# Reshaping a nanobody against an AraC/XylS-type helix-turn-helix protein

Our target is an HTH araC/xylS-type domain-containing protein from Novibacillus thermophilus.

Target sequence: MYPLDVQYKQFVDVQLYNSYRLLQELFDDDVMAITSKLDEKKEDQKNWMIERAEAYIQEYYTSNIKAYEVADVINVSPNYFSYLFKQKTGKKFNEYVNQLRVEEAKSLLVETPFKVSEISEQVGFQEYKYFAEVFKSLLVSRPRLIAI

Starting nanobody, numbered sequentially along the chain: DVQLVESGGGLVNPGGSLRLSCAASGRTVSSGSMGWFRQAPGKEREFVVAIRLQPGGYDAVSLEGRFTISRDNAKNTVYLQINSLRPEDTAVYYCASAGPGGAGAGLLPRRYDYWGQGTLVTVSS

Modelled complex:
């Protein structure tokens, strides 16, 4: 039969083990909560950066804007901008800009007396041939909008 | 808060010239795109000319070459110069202002946030 202090030591070891496991669980929960909070803040910053980039593009898409200029606006490298912009918007920078330009061109075609060649220039295309290809591609890829 | 006041309208002879002024308050004319629109009786508001905010500067776009826009930042004023006036130029001319987040096209009335009350230009027939 073990001495009383040995049984007490074994009992204390079991209670200490259970307390250690409980503390470990509480610590793990706290770490998970802190990590989750930090991840949310990082994602919020990325979302805010892309919202700023989108606002800049919305303001200036009719000019000859470059991806590196937008990267400068949000204080990131051009490579990181390209990655982040695609990740958050699902589109490359040029695709995003072209879509905005085409949407405005549609409105101008309906609402102004400008010729198609003048409209392509006014919405920011450098070459009419490229505008025509992009415009046709976006109309064909959206049959529902054409049916209206 | 933002106010635009047009002036300089009146009766002019065909072939003449006219300069309209748009004095702005509550917003600087350099903070965004500025434009001129016109509305003849029984017609919708029509684009005339704009000075559009661009990265590193501005550009100008006009319906026709006889319309010119300019800006005086010190007076917080935008001007429309109309040359070779024609009877079909008879209309109320409106000054409009868009914030820095304008669509960049500047050719559609719905892209402008603030409007003046207009100034009448009549070209005799």
């Amino acid at each position: 039969m073990y001495p009383l202090d040995v049984q007490y030591k074994q009992f204390v070891d079991v209670q200490l083990y259970n307390s250690y496991r409980l503390l470990q669980e509480l610590f793990d929960d706290d770490v998970m909560a802190i990590t989750s909070k930090l991840d949310e803040k990082k994602e919020d910053q990325k979302n805010w950066m892309i919202e700023r980039a989108e606002a800049y593009i919305q303001e200036y898409y009719t000019s000859n804007i470059k991806a590196y200029e937008v990267a400068d606006v949000i204080n990131v490298s051009p490579n990181y901008f390209s990655y982040l912009f695609k990740q958050k918007t699902g589109k490359k920078f040029n695709e995003y800009v072209n879509q905005l330009r085409v949407e405005e061109a549609k409105s101008l075609l309906v609402e102004t007396p400008f010729k198609v060649s003048e409209i392509s220039e006014q919405v920011g295309f450098q070459e009419y041939k490229y505008f025509a290809e992009v415009f046709k591609s976006l109309l064909v890829s959206r049959p529902r909008l054409i049916a209206i | 808060d933002v106010q635009l006041v047009e002036s300089g309208g009146g009766l002019v002879n065909p072939g003449g010239s006219l300069r309209l002024s748009c004095a702005a308050s509550g917003r600087t004319v350099s903070s965004g795109s500025m434009g001129w629109f016109r509305q003849a009786p029984g017609k919708e508001r029509e684009f005339v000319v704009a000075i559009r905010l661009q990265p590193g500067g501005y550009d100008a776009v006009s319906l026709e070459g006889r319309f010119t826009i300019s800006r005086d930042n010190a007076k917080n004023t935008v001007y429309l110069q109309i040359n070779s006036l024609r009877p079909e130029d008879t209309a109320v001319y409106y000054c409009a202002s868009a914030g820095p987040g304008g669509a960049g096209a500047g050719l559609l009335p719905r892209r402008y946030d603030y409007w003046g009350q207009g100034t009448l230009v009549t070209v005799s027939s």

Every structure and every effect on binding that follows comes from computational prediction, and none is measured.

## Q54N and L108M

We begin with Q54N in the binder's CDR2 and L108M in its CDR3, a pair predicted to be deleterious. Both changes are conservative: a shorter amide, and a more flexible hydrophobic chain. Neither the starting design nor this variant settles convincingly on the target, so we have no reliable contacts to compare. The starting design remains the incumbent, our best so far.

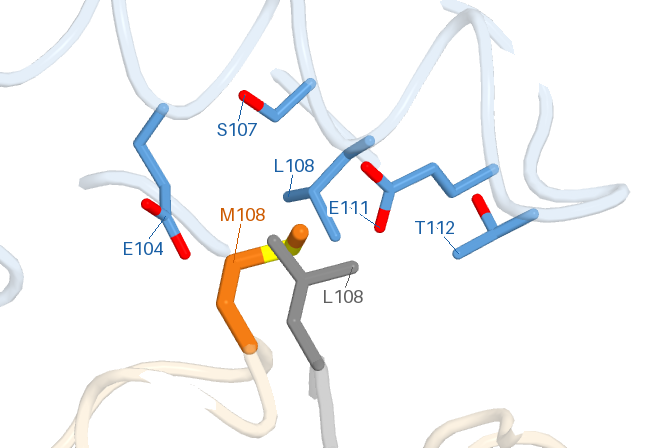
L108M near target Glu104, Ser107, Leu108, Glu111 and Thr112, with the old side chain gray, the new one orange and target residues blue. These views use one predicted model apiece and draw its polar contacts as dashes; the text follows the consensus of the predictions, so the two can differ.

## L107I

Next comes L107I in CDR3, and the prediction is again deleterious. Isoleucine matches leucine in size but branches closer to the backbone. With the placement still uncertain, contacts can't tell us why that matters, and we keep leucine.

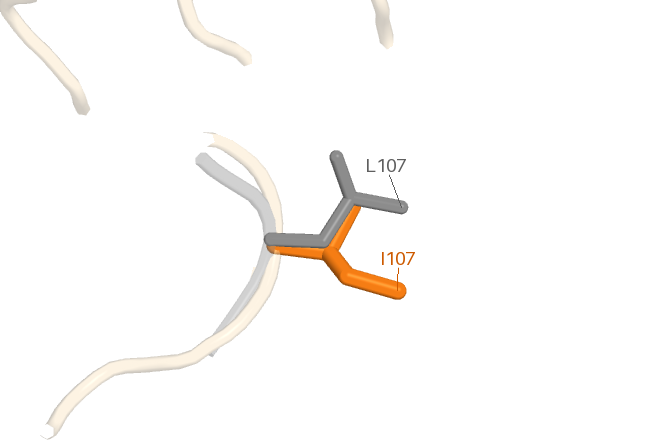
L107I, with the old binder laid onto the new pose and no target residue close enough to draw.

## G104N

G104N, also in CDR3, is predicted to be deleterious. Glycine allows backbone shapes that other residues find costly, so asparagine may restrict the loop. That is only a guess, since neither design docks reliably. Glycine stays.

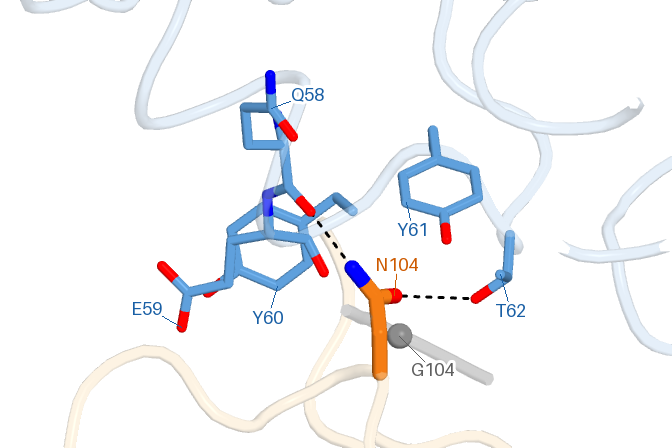
G104N near target Gln58, Glu59, Tyr60, Tyr61 and Thr62.

## Q54H

Back in CDR2, Q54H is predicted to be strongly beneficial. Where the glutamine design had no dependable placement, we now get a defined complex, with binder His54 resting against target Ser63 and hydrogen bonding to it. Histidine offers a polar group on a flat, rigid ring, and that combination plausibly anchors the loop better than an amide does. This variant becomes the incumbent.

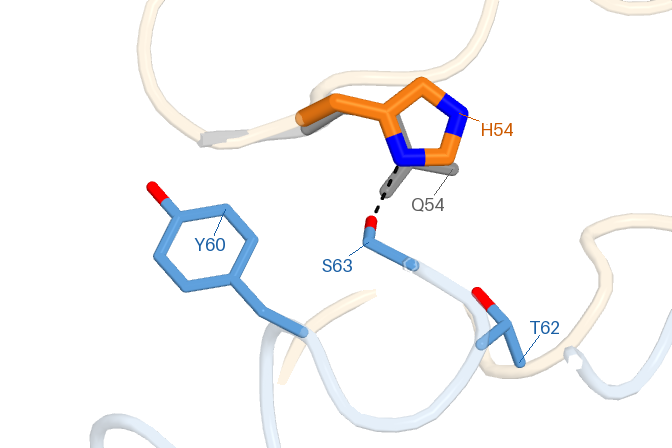
Q54H beside target Tyr60, Thr62 and Ser63.

## L108S and R111Y

Together, the CDR3 changes L108S and R111Y are predicted to be strongly deleterious. In the incumbent, binder Leu108 lies against the target's own Leu108 and Glu111, while binder Arg111 forms a salt bridge with target Glu104. The variant gives up both hydrophobic bulk and positive charge, and the complex is no longer well defined. Either loss could be responsible, and we keep neither change.

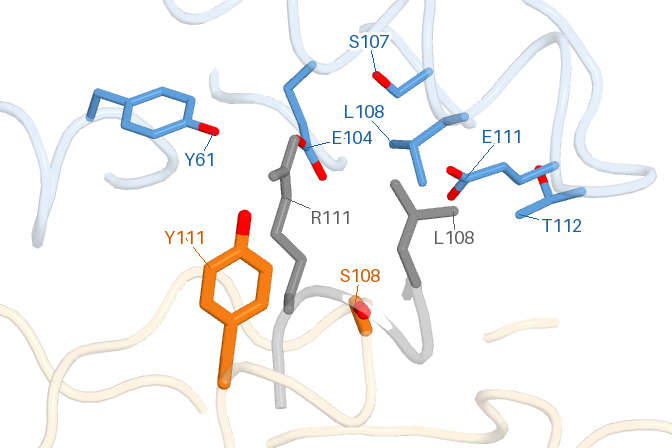
L108S and R111Y with target Tyr61, Glu104, Ser107, Leu108, Glu111 and Thr112.

## G102R and G104P

Now replace two CDR3 glycines, with G102R and G104P. The predicted effect is strongly deleterious. Binder Gly102 had only grazed target Glu59, while Gly104 made a backbone hydrogen bond to target Thr62. You might expect arginine to suit a neighboring glutamate, but the variant has no reliable docking at all. Perhaps the loop needs its flexibility here. The incumbent stands.

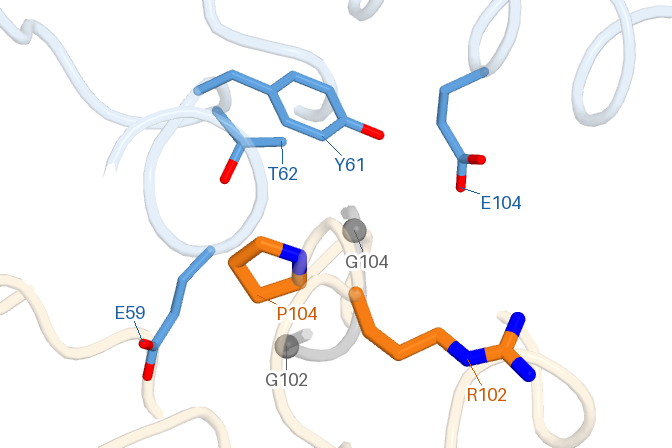
G102R and G104P near target Glu59, Tyr61, Thr62 and Glu104.

## Y112F

Y112F removes a hydroxyl near the end of CDR3 and is predicted to be deleterious. Neither ring touches the target consistently, so the effect is presumably indirect. Binder Ala105 loses its backbone hydrogen bond to target Glu104 and its contact with Gln122, and binder Arg52 shifts its hydrogen bond to the backbone of Gln122. Binder Leu63 and Leu108 gain contacts with target Pro113 and Ser107, respectively, apparently without compensating. We keep tyrosine.

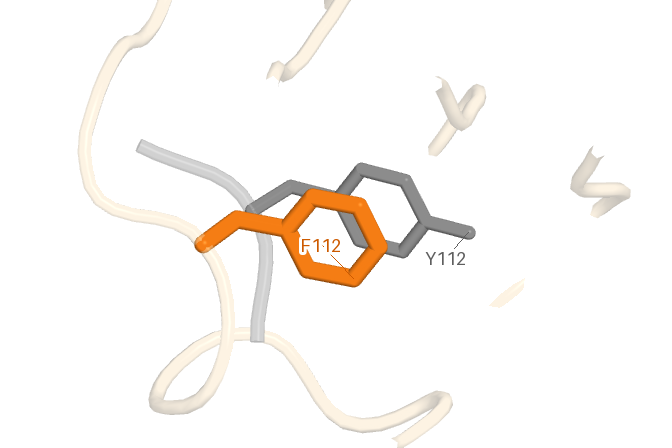
Y112F, with no target residue close enough to draw.

## L53K and A105S

Pairing L53K in CDR2 with A105S in CDR3 is predicted to be beneficial. Binder Leu53 had rested on target Tyr60, whereas lysine only brushes Tyr60 and Ser63. Binder Ser105 keeps alanine's packing and backbone hydrogen bond with target Glu104 and adds a side-chain hydrogen bond to it, though it loses touch with Gln122. In the framework, binder Leu63 meets target Pro113.

A small hydroxyl beside a carboxylate is an appealing explanation, but the changes arrive together, so we can't assign credit. Both enter the incumbent.

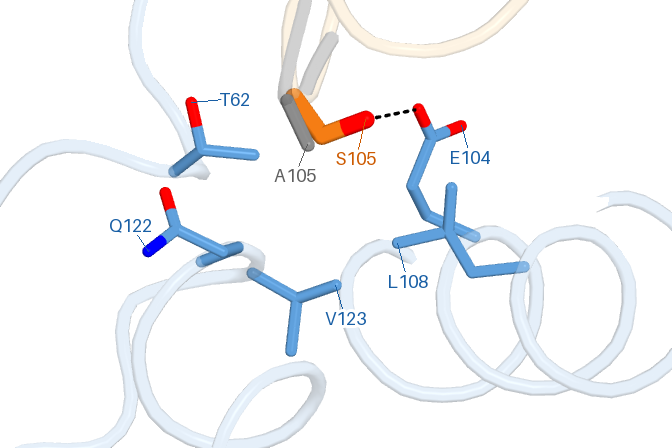
A105S among target Thr62, Glu104, Leu108, Gln122 and Val123.

## L107I and R111K

L107I returns, this time with R111K in the same loop, and the prediction is beneficial. Binder Ile107 covers the same patch as leucine did: target Leu108, Phe114 and Gln122. At binder position 111, arginine's salt bridge to target Glu104 gives way to a hydrogen bond from lysine to target Tyr61.

The neighbors adjust too. Binder Val61 and Ser105 now lean on target Gln122, and Arg52 moves its hydrogen bond to that residue's backbone. Binder Ser105 loses its packing with target Glu104, and binder Leu108 leaves target Glu111. Recall that L107I alone was predicted to be deleterious in the starting design, so either its effect depends on context or lysine carries the pair. We take both forward.

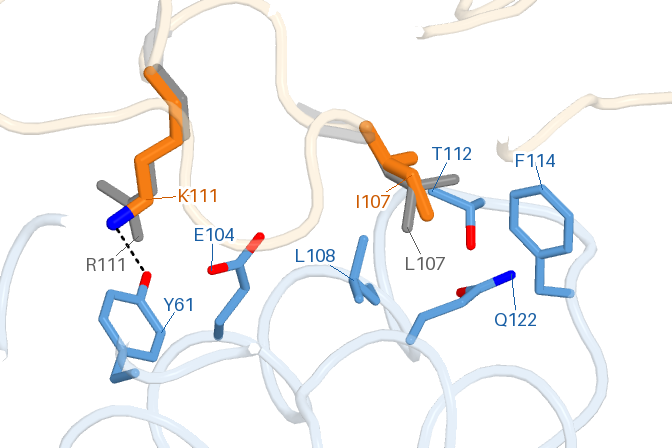
L107I and R111K with target Tyr61, Glu104, Leu108, Thr112, Phe114 and Gln122.

## G102A

What about adding just a methyl group in CDR3? G102A is predicted to be deleterious. Glycine's faint contact with target Glu59 disappears, and binder Ser105 slips off target Gln122. Since position 102 contributes so little directly, I read this as an effect on loop shape. Glycine stays.

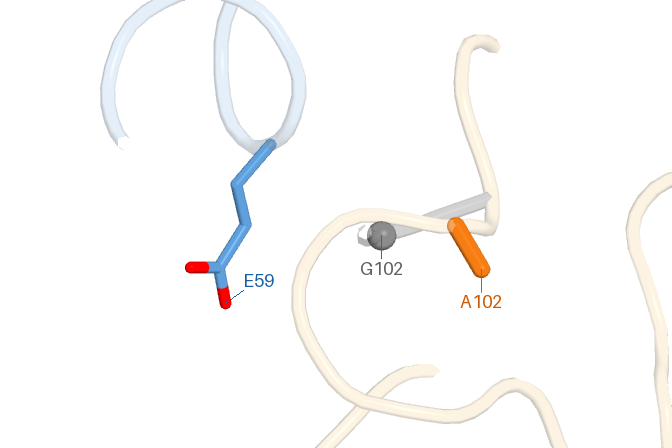
G102A near target Glu59.

## G102D

At the same position, G102D is predicted to be strongly deleterious. Aspartate skims target Glu59 much as glycine does, so the contacts alone don't explain the drop. Repulsion between the acids could add to the cost of losing glycine, which would fit the larger penalty than for alanine. The incumbent is unchanged.

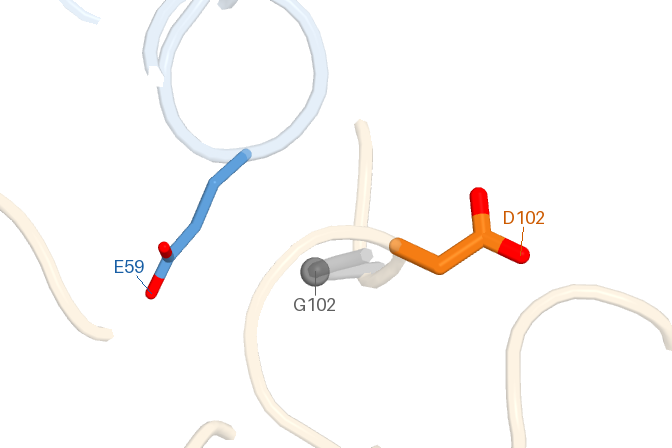
G102D near target Glu59.

## P100V and G104F

For P100V with G104F, both in CDR3, we get a strongly deleterious prediction. Binder Pro100 had lightly touched target Glu59, and Gly104 supplied the backbone hydrogen bond to target Thr62. Afterward, the nanobody has no trustworthy placement. Removing proline's constraint could reshape the loop, and so could forcing a large ring into a glycine site. We discard both changes.

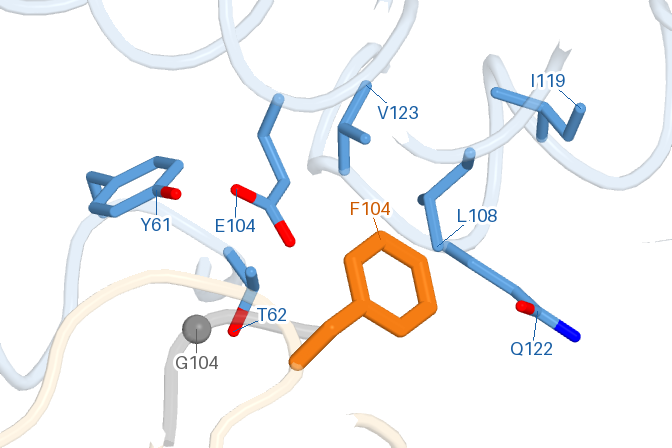
G104F among target Tyr61, Thr62, Glu104, Leu108, Ile119, Gln122 and Val123.

## L108R and K111M

L108R and K111M move a positive charge along CDR3, with a strongly deleterious predicted result. Binder Leu108 had nestled against target Glu104, Ser107 and Leu108, and binder Lys111 had hydrogen bonded to target Tyr61. Arginine brings charge to a partly hydrophobic site, while methionine cannot donate lysine's hydrogen bond. Either might explain why the docking becomes uncertain. Neither is retained.

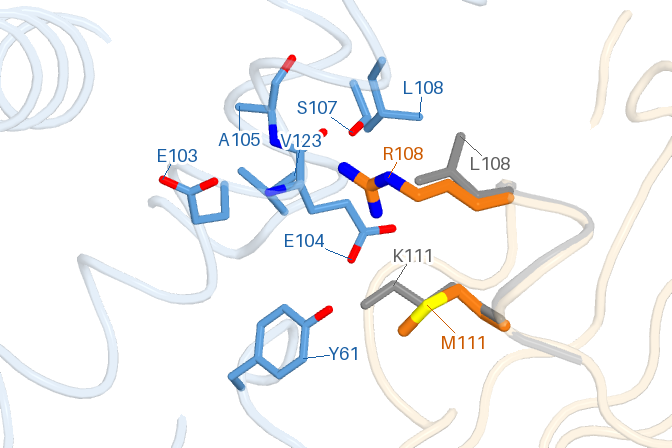
L108R and K111M, laid onto the earlier design's pose, with target Tyr61, Glu103, Glu104, Ala105, Ser107, Leu108 and Val123.

## I107M and K111H

Staying in CDR3, I107M with K111H is predicted to be deleterious. Methionine reaches the same target residues as isoleucine: Leu108, Phe114 and Gln122. Histidine hydrogen bonds to target Glu104 in place of lysine's partner, Tyr61. Binder Leu108 trades target Glu104 and Ser107 for Glu111, and binder Ser105 leaves target Gln122, although Arg52 gains a hydrogen bond there. The loop seems to sit less favorably, and we keep the incumbent.

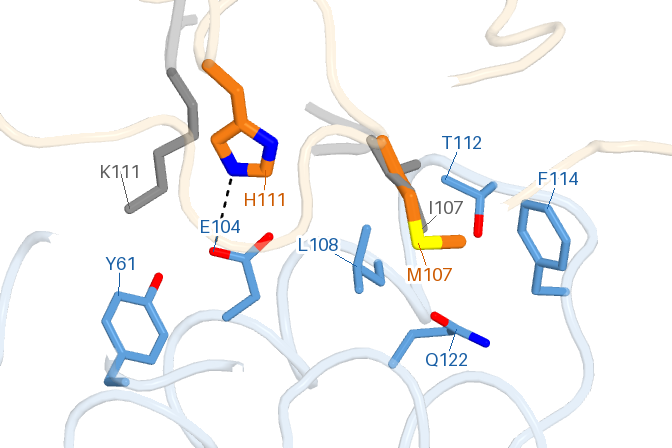
I107M and K111H with target Tyr61, Glu104, Leu108, Thr112, Phe114 and Gln122.

## K53E and G104P

Combining K53E in CDR2 with G104P in CDR3 is predicted to be strongly deleterious. Binder Glu53 still brushes target Tyr60, but no longer Ser63. Binder Pro104 preserves the backbone hydrogen bond to target Thr62 and even adds contact with Tyr61.

Look at the wider interface, though. Amid some repacking in CDR3, binder His54 loses its hydrogen bond to target Ser63, the bond that appeared when the complex first became well defined. Acidic charge near target Glu59 or a stiffer CDR3 could be the cause. We adopt neither change.

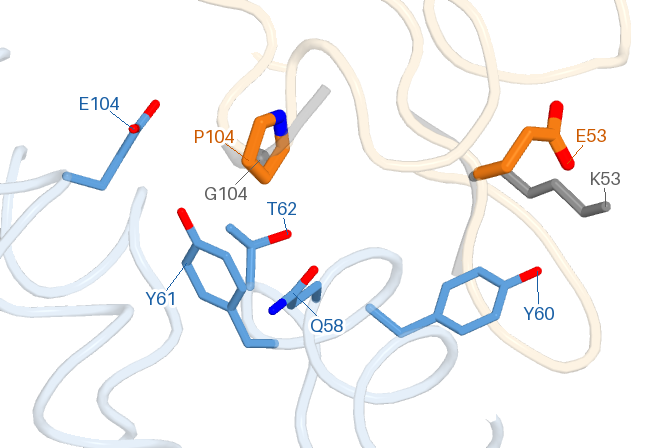
K53E and G104P with target Gln58, Tyr60, Tyr61, Thr62 and Glu104.

## R52K and S105N

R52K in CDR2 and S105N in CDR3 sound mild, yet together they are predicted to be strongly deleterious. Binder Arg52 had hydrogen bonded to the backbone of target Gln122, while Ser105 touched Gln122 and hydrogen bonded to target Glu104. The variant has no convincing placement. Lysine may lack the necessary reach, or asparagine may be too large for a site that accommodates alanine and serine. The incumbent holds.

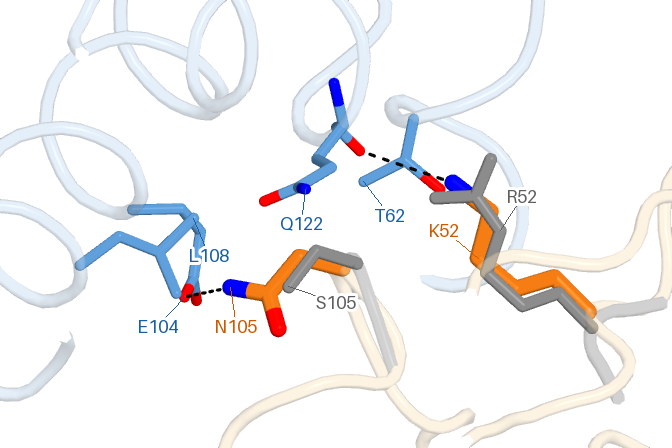
R52K and S105N with target Thr62, Glu104, Leu108 and Gln122.

## S105A and I107L

S105A and I107L restore two original CDR3 residues, and the prediction is deleterious. Alanine keeps the backbone hydrogen bond to target Glu104 and the contact with Gln122, but it cannot make serine's side-chain hydrogen bond. Leucine covers the same patch as isoleucine. Binder Leu108 again shifts from target Glu104 and Ser107 toward Glu111, and binder Arg52 gains a hydrogen bond to Gln122. At least one of Ser105 and Ile107 therefore seems to help in this background, and we keep both.

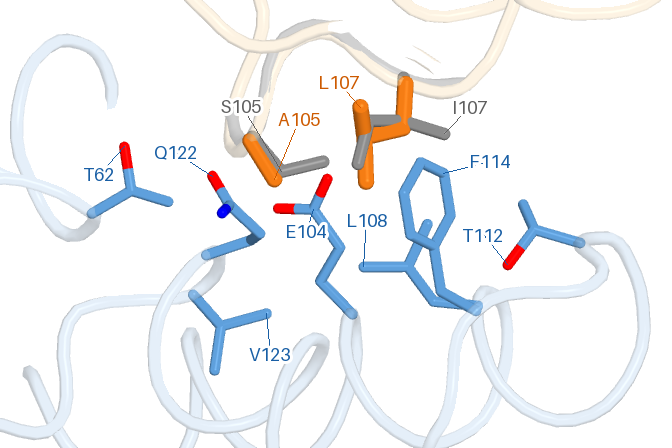
S105A and I107L with target Thr62, Glu104, Leu108, Thr112, Phe114, Gln122 and Val123.

## What this target wants from a binder

Our best design carries L53K, Q54H, A105S, L107I and R111K. It has a confidently modelled interface and is predicted to bind far better than the starting nanobody.

Final sequence: DVQLVESGGGLVNPGGSLRLSCAASGRTVSSGSMGWFRQAPGKEREFVVAIRKHPGGYDAVSLEGRFTISRDNAKNTVYLQINSLRPEDTAVYYCASAGPGGAGSGILPRKYDYWGQGTLVTVSS

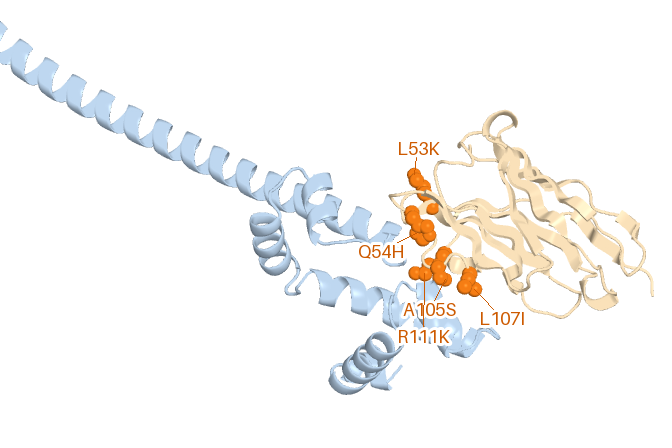
The whole final complex, with the target pale blue, the binder pale orange and the side chains that differ from the start as orange spheres.

So what do the predictions favor? Along the target's stretch from Tyr60 to Ser63, they favor mostly polar contacts. The clearest case is histidine at binder position 54, facing target Ser63. Nearby, binder Pro55 rests on Tyr60, the backbone of Gly104 bonds to Thr62, and Lys111 bonds to Tyr61.

Around target Leu108 and Phe114, they favor aliphatic side chains, with isoleucine at binder position 107 and leucine at 108. Framework residues Phe47, Val61 and Leu63 extend this surface over target Phe114, Gln122 and Pro113, respectively. At its edges, they favor a small hydroxyl at binder position 105 for target Glu104 and arginine at 52 for the backbone of Gln122. Binder Arg110 adds a hydrogen bond to target Ser107 and a salt bridge to Glu111.

The predictions argue against replacing binder Gly102, especially with an acid, or Gly104, and against removing the hydroxyl of Tyr112. With less certainty, because these changes came in pairs, they also disfavor an acid at binder position 53, a polar or charged residue at 108, and an uncharged one at 111.